Engineer: The target is a HutD family protein from Cryobacterium: MSIAAEEDGVDADGVPPRSIRFADLPRQSLDQGRGSAREVWADLDPDLTLRWQLRVLEIKDSTGLLVGPAGTHHFVVGLAGPQVAVRNTESSRVLRRDHVMPVLSATVYFERPKLRPPGASSLIVLTFAAGTEPPEFAIRTTPPDTALAAGTQLLLTLRGTVRVDGVEAAPGTALLLDPNRSHPLQAASAQLLTVHRPGSQPEP

The starting binder is a nanobody: QLQLVESGGGLVQAGGSLRLSCTASGSFDHMGWFRQGPGKEREFVAYINVNIDYTYYADSVKGRFTISRDNAKNTLYLQMNSLKSEDTAVYYCAAASPTDIRVAVWGKGTRVTVSS

Predicted structure:
């Protein structure tokens, strides 16, 4: 059981979701100023070791480089702005906004077309320890189902607006959720990114 | 070379208060306090995510201990109130490594003894 995923050991029925606004997050330089990174949330083991980290990245140049810690992998999703691709030794694959791309390398090379509209490209990166079961990282379009299942740790709105336990979230905002219960979801039309605990494995 | 140095430990009577400090040589976004009592395994006490001012406490200390950070001094604090004999331990400052997600950085510890 992760420290970052637990509320103060109290009954979670009365605790509203915590809102995290991207605009309020500190920016760190990426690739010598060619981009930036903002940490939305980090899930920690009880010994303060990071299990996974969710960041919003911006790529400002024709290329960009993310150097993660040794022994990590990533899930990557395009968010906004000009087209971005992930390159490895054999291929270059365009990031889509409706598909999660796994990257089985600590280092990620980003490319943007030389001829492109002005402005930064933004994307979401979830970084996790290789060799562990990663969280479920999924894109959902507003379903007929009006609840987020127990185990959901975080919700990010990609398009539209949702309301969870009286707390509204629009693009540029994430909600930190109590994973010990389901959460009724109210949305007319929305596209969401959710992070769920892996399976039902007991905590060691 | 990243370092964490604790201070402020000592002897205090039950019911008393004590404030621990942890000075960091660099910037850490995720910090916490742990403790190890005589004959026990090291256990979690408190955590802070500095970027969003999020704190989390072990049940045994909730309501009595407060973790905080002075950003200007790069210093982490643990205010311990209503101390009990079972709070006797070596207290460790720790932080998640900014360069290796799987590794924590640890201080050498400061001893707290709560006398009855």
């Amino acid at each position: 059981m992760s420290i970052a995923a637990e509320e103060d050991g109290v009954d979670a029925d009365g605790v509203p979701p915590r809102s995290i606004r991207f605009a309020d997050l500190p920016r760190q330089s990426l690739d010598q100023g060619r981009g930036s990174a903002r940490e939305v949330w980090a899930d920690l083991d009880p010994d303060l070791t990071l299990r996974w980290q969710l960041r919003v990245l911006e790529i400002k140049d024709s290329t960009g480089l993310l150097v993660g810690p040794a022994g990590t992998h990533h899930f990557v999703v395009g968010l906004a702005g000009p087209q971005v691709a992930v390159r490895n030794t054999e291929s270059s694959r365009v990031l889509r906004r409706d598909h999660v791309m796994p990257v089985l390398s600590a280092t990620v090379y980003f490319e943007r077309p030389k001829l492109r509209p002005p402005g930064a490209s933004s994307l979401i990166v979830l970084t996790f320890a290789a060799g562990t079961e990663p969280p479920e990282f999924a894109i959902r379009t507003t379903p007929p189902d009006t609840a987020l299942a127990a185990g959901t740790q975080l919700l990010l709105t990609l398009r539209g607006t949702v309301r969870v336990d009286g707390v509204e979230a629009a693009p540029g905002t994430a909600l930190l959720l109590d994973p010990n219960r389901s959460h009724p979801l109210q949305a007319a039309s929305a596209q969401l990114l959710t992070v769920h605990r892996p399976g039902s494995q007991p905590e060691p | 070379q990243l370092q964490l140095v604790e201070s402020g430990g000592g002897l205090v009577q039950a019911g008393g208060s004590l404030r621990l400090s942890c000075t960091a040589s660099g910037s850490f976004d995720h910090m916490g306090w742990f403790r190890q009592g005589p004959g026990k395994e090291r256990e979690f006490v408190a955590y802070i995510n500095v970027n969003i001012d999020y704190t989390y406490y072990a049940d045994s200390v909730k309501g009595r201990f407060t973790i905080s950070r002075d950003n200007a001094k790069n210093t982490l604090y643990l205010q311990m109130n209503s101390l009990k004999s079972e709070d006797t331990a070596v207290y460790y400052c720790a932080a998640a490594s900014p360069t290796d997600i799987r590794v924590a950085v640890w201080g050498k510890g400061t001893r707290v003894t709560v006398s009855s």

Where do they meet?

Analyst: On target strands carrying Arg18, Ile20, Gln28, Glu39, Trp41 and Leu44, and on loops around Ile3, Pro46 to Leu50, and Pro69. Every structure here is computed, and every effect on binding is estimated from those models rather than measured. Numbering is sequential along each chain, not by antibody convention.

Engineer: The first step is p.Ala96Pro + p.Ala104Ser. What do these binder alanines touch?

Analyst: Both graze target Leu48, and Ala104 also brushes target Asp47. The pair brings a large predicted gain and becomes the reference, the design that further swaps build on. Pro96 rests against target Leu44 and Leu48, while Ser104 hydrogen-bonds to the Asp47 backbone. Either the nonpolar contact or the bond could be responsible.

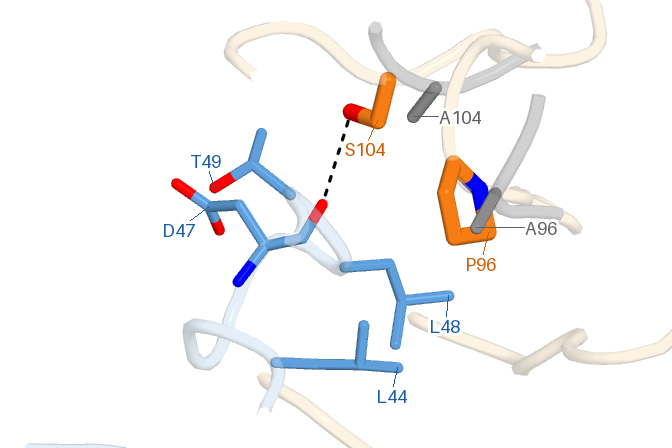
The swaps p.Ala96Pro + p.Ala104Ser, with old side chains gray, new ones orange, and target residues, including Leu44, Asp47 and Leu48, blue. These views use one predicted model apiece and draw its polar contacts as dashes; the text follows the consensus of the predictions, so the two can differ.

Engineer: What about p.Ser104Thr, at the serine bonded to target Asp47?

Analyst: The prediction holds level, so serine stays. Threonine makes the same bond, suggesting either hydroxyl serves. Elsewhere, binder Tyr54 reaches target Glu6 and binder Thr99 bonds to target Ala70, without net benefit.

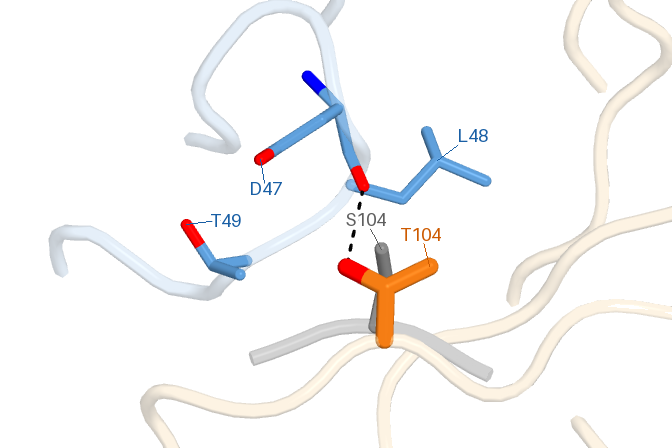
The swap p.Ser104Thr beside target Asp47, Leu48 and Thr49.

Engineer: Binder Asn51 touches target Pro26 and hydrogen-bonds to Glu39. How does p.Asn51Asp fare?

Analyst: It gives a large predicted loss. The binder docks differently, with Asp51 forming a salt bridge to target Arg96. A negative charge beside Glu39 probably disfavors the original arrangement.

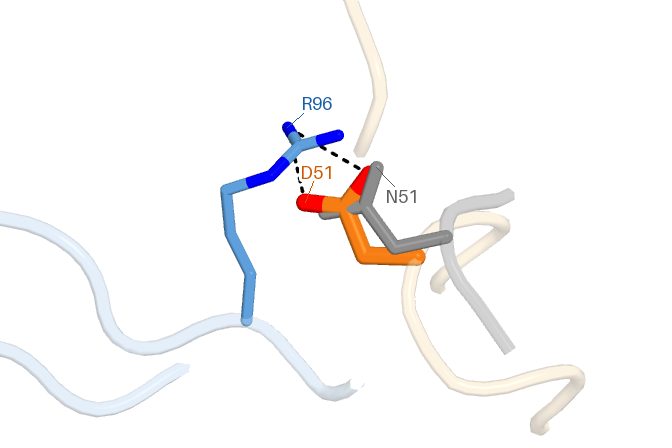
The swap p.Asn51Asp with target Arg96, the old binder overlaid on the variant's pose.

Engineer: And p.Asp29Arg + p.Ile101Gln?

Analyst: Binder Asp29 hydrogen-bonds to target Gln28. Binder Ile101 pairs backbones with target Leu50 and contacts Leu50, Pro69, Thr72, Phe128 and Ala129. Predicted binding is about unchanged, and the reference stands. Arg29 keeps the Gln28 bond and adds a salt bridge to target Glu39, which loses its bond to binder Asn51. Gln101 retains only Leu50 and Pro69. These changes may offset one another.

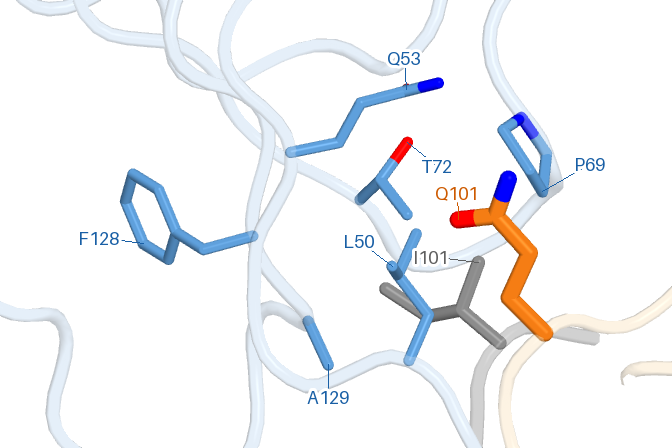
The swap p.Ile101Gln among target Leu50, Pro69, Thr72 and Phe128.

Engineer: Binder Tyr47 lies against target Ile3, Leu44 and Leu48. What does p.Tyr47Ile do?

Analyst: A large predicted loss follows. Isoleucine keeps Ile3 and Leu48 but misses Leu44, so the ring's reach seems necessary to span this hydrophobic patch.

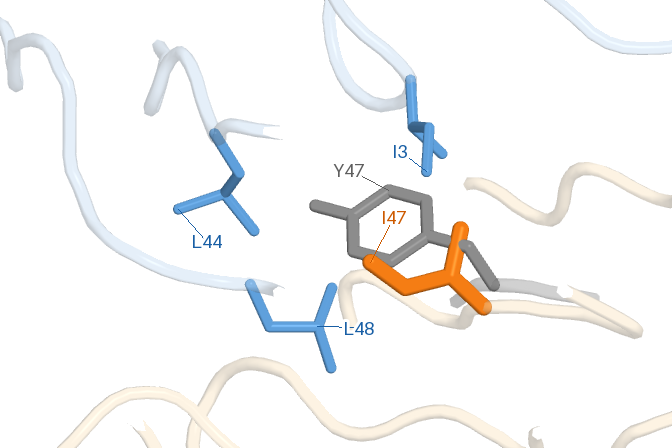
The swap p.Tyr47Ile with target Ile3, Leu44 and Leu48.

Engineer: What happens with p.Asn49His + p.Tyr54Asn?

Analyst: Binder Asn49 skims target Glu39 and Trp41, while binder Tyr54 leans on target Arg18 and Trp41. The predicted loss is large, and the binder cannot be placed reliably. Crowding at 49 or removal of the ring at 54 could be the cause.

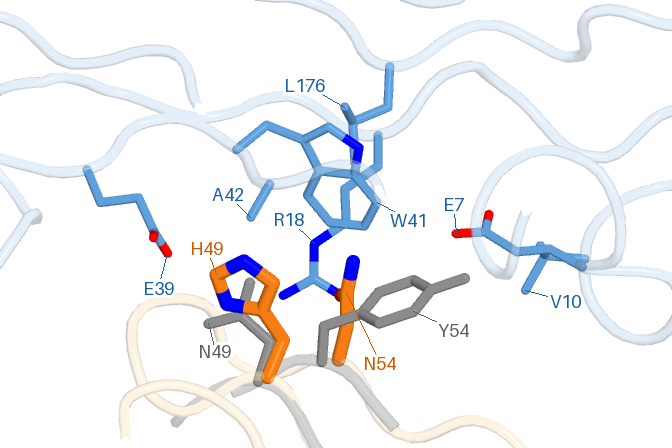
The swaps p.Asn49His + p.Tyr54Asn, overlaid on the reference pose, near target Arg18, Glu39 and Trp41.

Engineer: Binder Ile52 contacts target Ile20 and Trp41 and has a backbone hydrogen bond with Arg18. What about p.Ile52Gln?

Analyst: That is a predicted loss. Glutamine keeps those contacts and adds a bond to the target's Val40 backbone, and binder Thr99 pairs with target Ala70. Burying a polar amide against nonpolar side chains may cost more than the new bonds return.

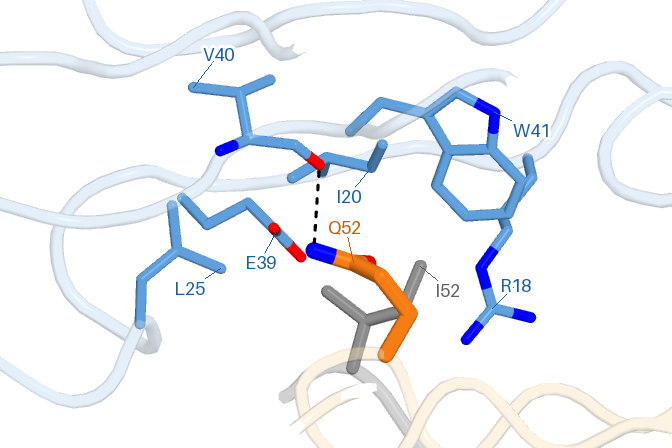
The swap p.Ile52Gln among target Arg18, Ile20, Val40 and Trp41.

Engineer: And p.Asn51Trp, at the asparagine meeting target Pro26 and Glu39?

Analyst: The result is a large predicted loss, with no dependable placement. The bulky indole probably cannot fit where the small amide sits.

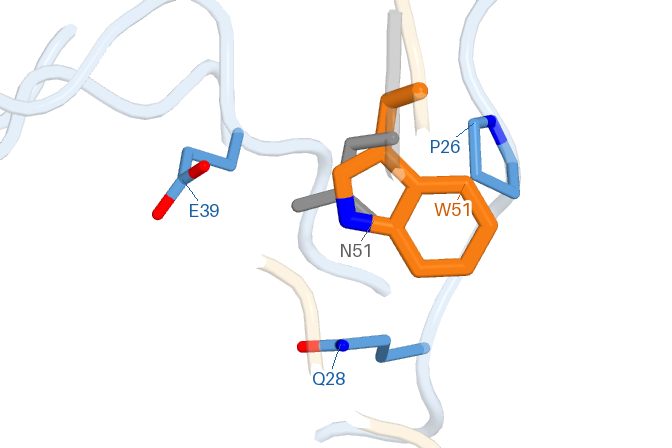
The swap p.Asn51Trp near target Pro26, Gln28 and Glu39.

Engineer: Binder Ala95 just reaches target Leu48. How does p.Ala95Phe do?

Analyst: It produces a large predicted loss. The binder adopts another pose, where Phe95 merely grazes target Leu115. The ring may disturb the base of the binder's long loop, though the contacts cannot establish that.

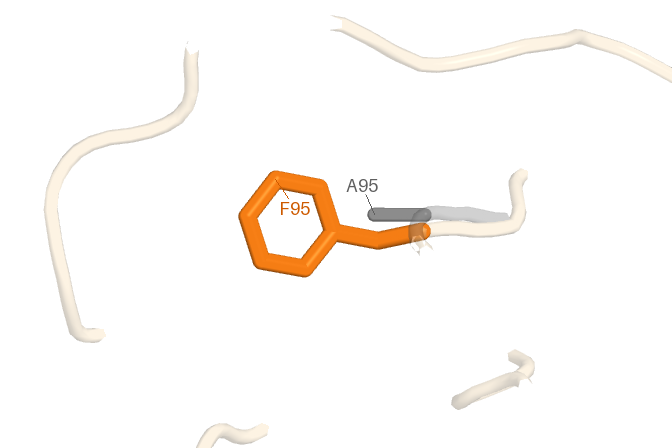
The swap p.Ala95Phe, the old binder overlaid on the variant's pose.

Engineer: What about p.Ile101Leu + p.Arg102Phe?

Analyst: Binder Ile101 covers the target patch around Leu50, and binder Arg102 touches target Ala129. Together the swaps give a predicted loss. Leu101 keeps only Leu50, including the backbone bond, while Phe102 takes over target Leu50, Pro69, Thr72, Phe128 and Ala129. Accommodating that ring may strain the loop, but neither swap is isolated.

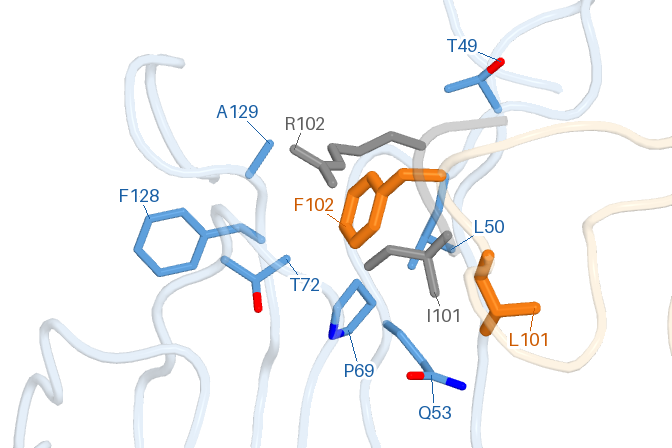
The swaps p.Ile101Leu + p.Arg102Phe near target Leu50, Pro69 and Phe128, the old binder overlaid on the variant's pose.

Engineer: Take p.Asn49Phe, where asparagine lightly touches target Glu39 and Trp41.

Analyst: The predicted loss is large, and no trustworthy pose emerges. Sparse contact apparently does not mean room for a ring.

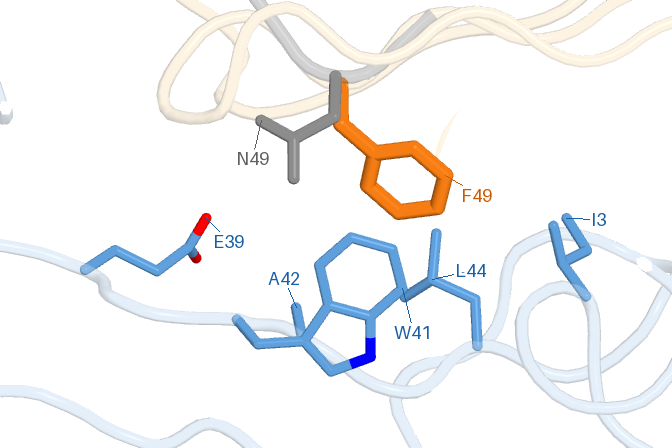
The swap p.Asn49Phe, overlaid on the reference pose, near target Glu39, Trp41 and Leu44.

Engineer: Binder Asp29 bonds to target Gln28, and binder Ala95 brushes target Leu48. What does p.Asp29Lys + p.Ala95Ser change?

Analyst: Predicted binding hardly moves, so neither is kept. Lys29 still bonds to Gln28, and Ser95 still brushes Leu48. Binder Arg42 gains a salt bridge to target Asp47, while binder Asn51 loses its bond to target Glu39. Position 29 seems tolerant of either charge, and 95 of another small residue.

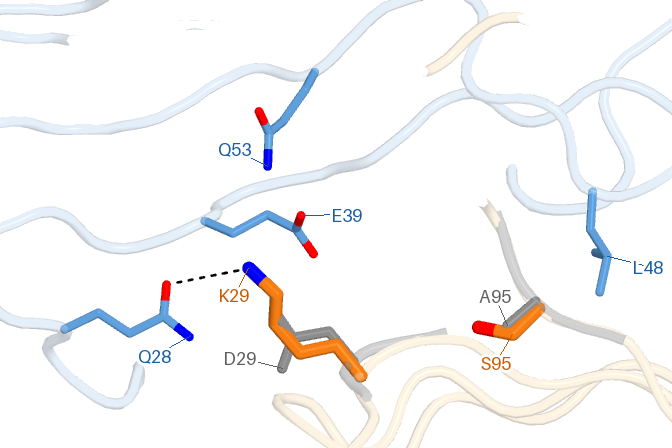
The swaps p.Asp29Lys + p.Ala95Ser with target Gln28, Glu39 and Leu48.

Engineer: And p.Ile52Asp + p.Pro98Leu?

Analyst: Binder Ile52 sits on target Ile20 and Trp41, and binder Pro98 skims target Pro69. This step brings a large predicted loss and leaves the pose uncertain. A charge on that nonpolar patch is plausibly costly, in line with glutamine, but removing proline could also loosen the loop.

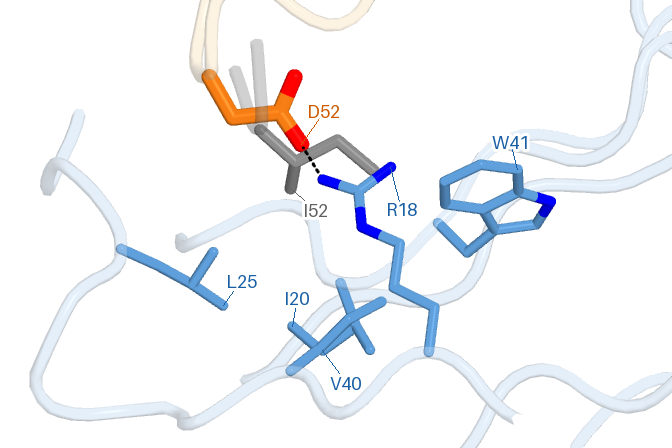
The swap p.Ile52Asp near target Arg18, Ile20 and Trp41.

Engineer: How about p.Asn49Leu + p.Asp53Glu?

Analyst: Both binder residues make only glancing contact, Asn49 with target Glu39 and Trp41, and Asp53 with target Arg18. A large loss is predicted, without a reliable pose. All three replacements of Asn49 accompany such losses, suggesting a need for something small and polar, although only phenylalanine appears alone.

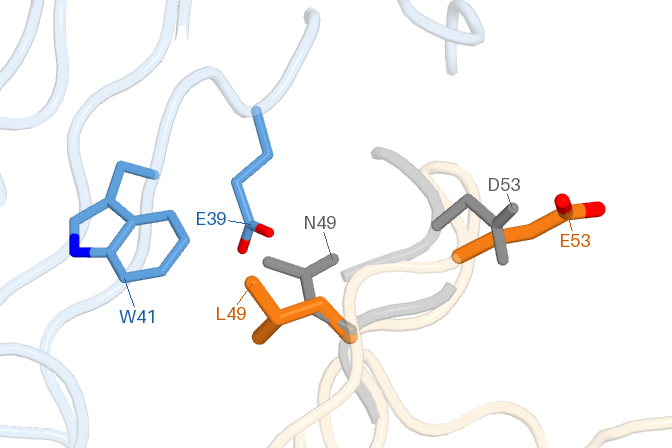
The swaps p.Asn49Leu + p.Asp53Glu, overlaid on the reference pose, beside target Glu39 and Trp41.

Engineer: What of p.Ile52Val, at the isoleucine against target Ile20 and Trp41?

Analyst: It yields a predicted gain and becomes the reference. Valine preserves both contacts and the backbone bond with target Arg18, while binder Ile101 slips off target Pro69. The contacts do not explain the gain; a smaller, still nonpolar side chain may simply fit more easily.

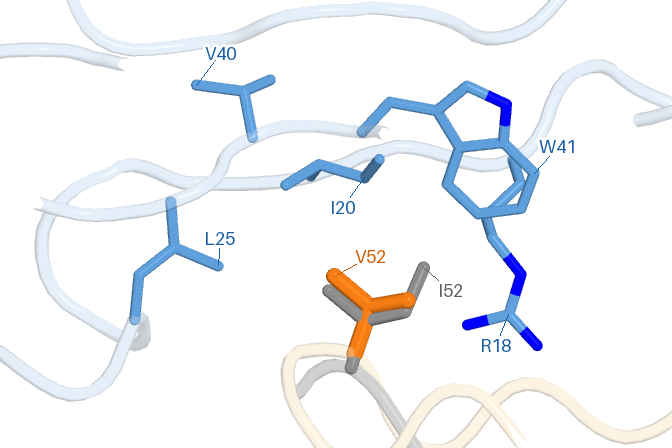
The swap p.Ile52Val among target Arg18, Ile20 and Trp41.

Engineer: And p.His30Ile + p.Ala94Trp?

Analyst: Binder His30 hydrogen-bonds to target Glu39 and touches Leu44, while binder Ala94 grazes target Leu48. The pair causes a large predicted loss, with no credible placement. Isoleucine's side chain cannot make that bond, and tryptophan may crowd its neighbors, so either could contribute.

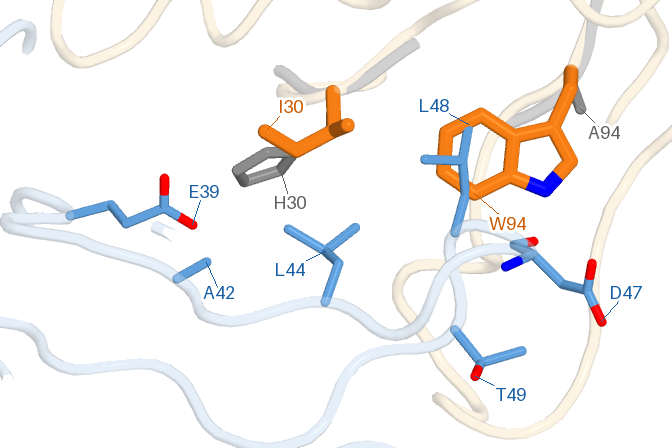
The swaps p.His30Ile + p.Ala94Trp, overlaid on the reference pose, near target Glu39, Leu44 and Leu48.

Engineer: Binder Ile101 now touches target Leu50, Thr72, Phe128 and Ala129, pairing backbones with Leu50. What does p.Ile101Ala do?

Analyst: A predicted gain makes this the reference. Ala101 still touches Leu50, but its backbone bond moves to target Ala70. The smaller side chain may let the loop settle there, outweighing the lost packing.

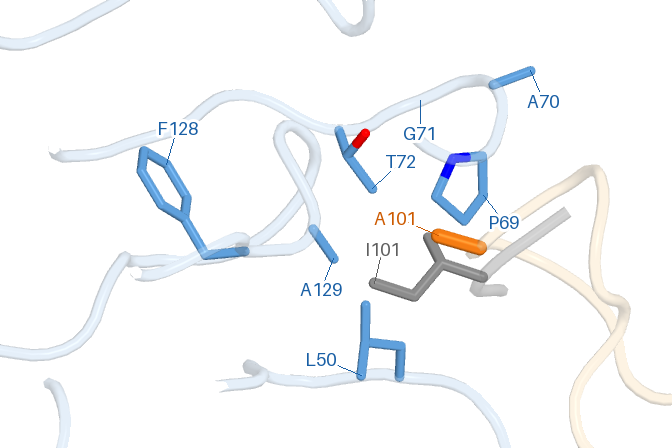
The swap p.Ile101Ala with target Leu50, Ala70, Thr72 and Phe128.

Engineer: Which design ranks highest overall?

Analyst: The one carrying p.Ile52Val + p.Ala96Pro + p.Ile101Ala + p.Ala104Ser, a large predicted gain over the start, with a confidently modelled interface. Its sequence is: QLQLVESGGGLVQAGGSLRLSCTASGSFDHMGWFRQGPGKEREFVAYINVNVDYTYYADSVKGRFTISRDNAKNTLYLQMNSLKSEDTAVYYCAAPSPTDARVSVWGKGTRVTVSS

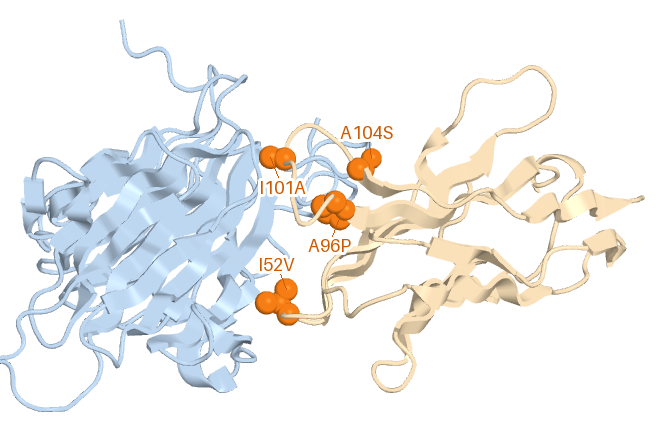
The whole final complex, target pale blue and binder pale orange, with side chains that differ from the start as orange spheres.

Engineer: So what does this target want from a binder?

Analyst: The predictions favor nonpolar cover for target Leu44 and Leu48, supplied by the binder's Tyr47 ring and Pro96, with Phe34 also on Leu48. Binder Ser104 offers a hydroxyl to the target's Asp47 backbone, though its contribution is not separated from Pro96's. Target Ile20 and Trp41 suit a compact hydrophobic residue at binder position 52, with binder Tyr54 also against Trp41. Target Glu39 is met by hydrogen-bonding side chains, binder His30 and Asn51. At binder position 101, alanine is favored, with the backbones of 99 and 101 bonding to target Ala70, while position 29 appears permissive.

On the binder, the predictions argue against an acid or a large ring at 51, polar side chains at 52, losing the ring at 47, and added bulk at 49 or 95.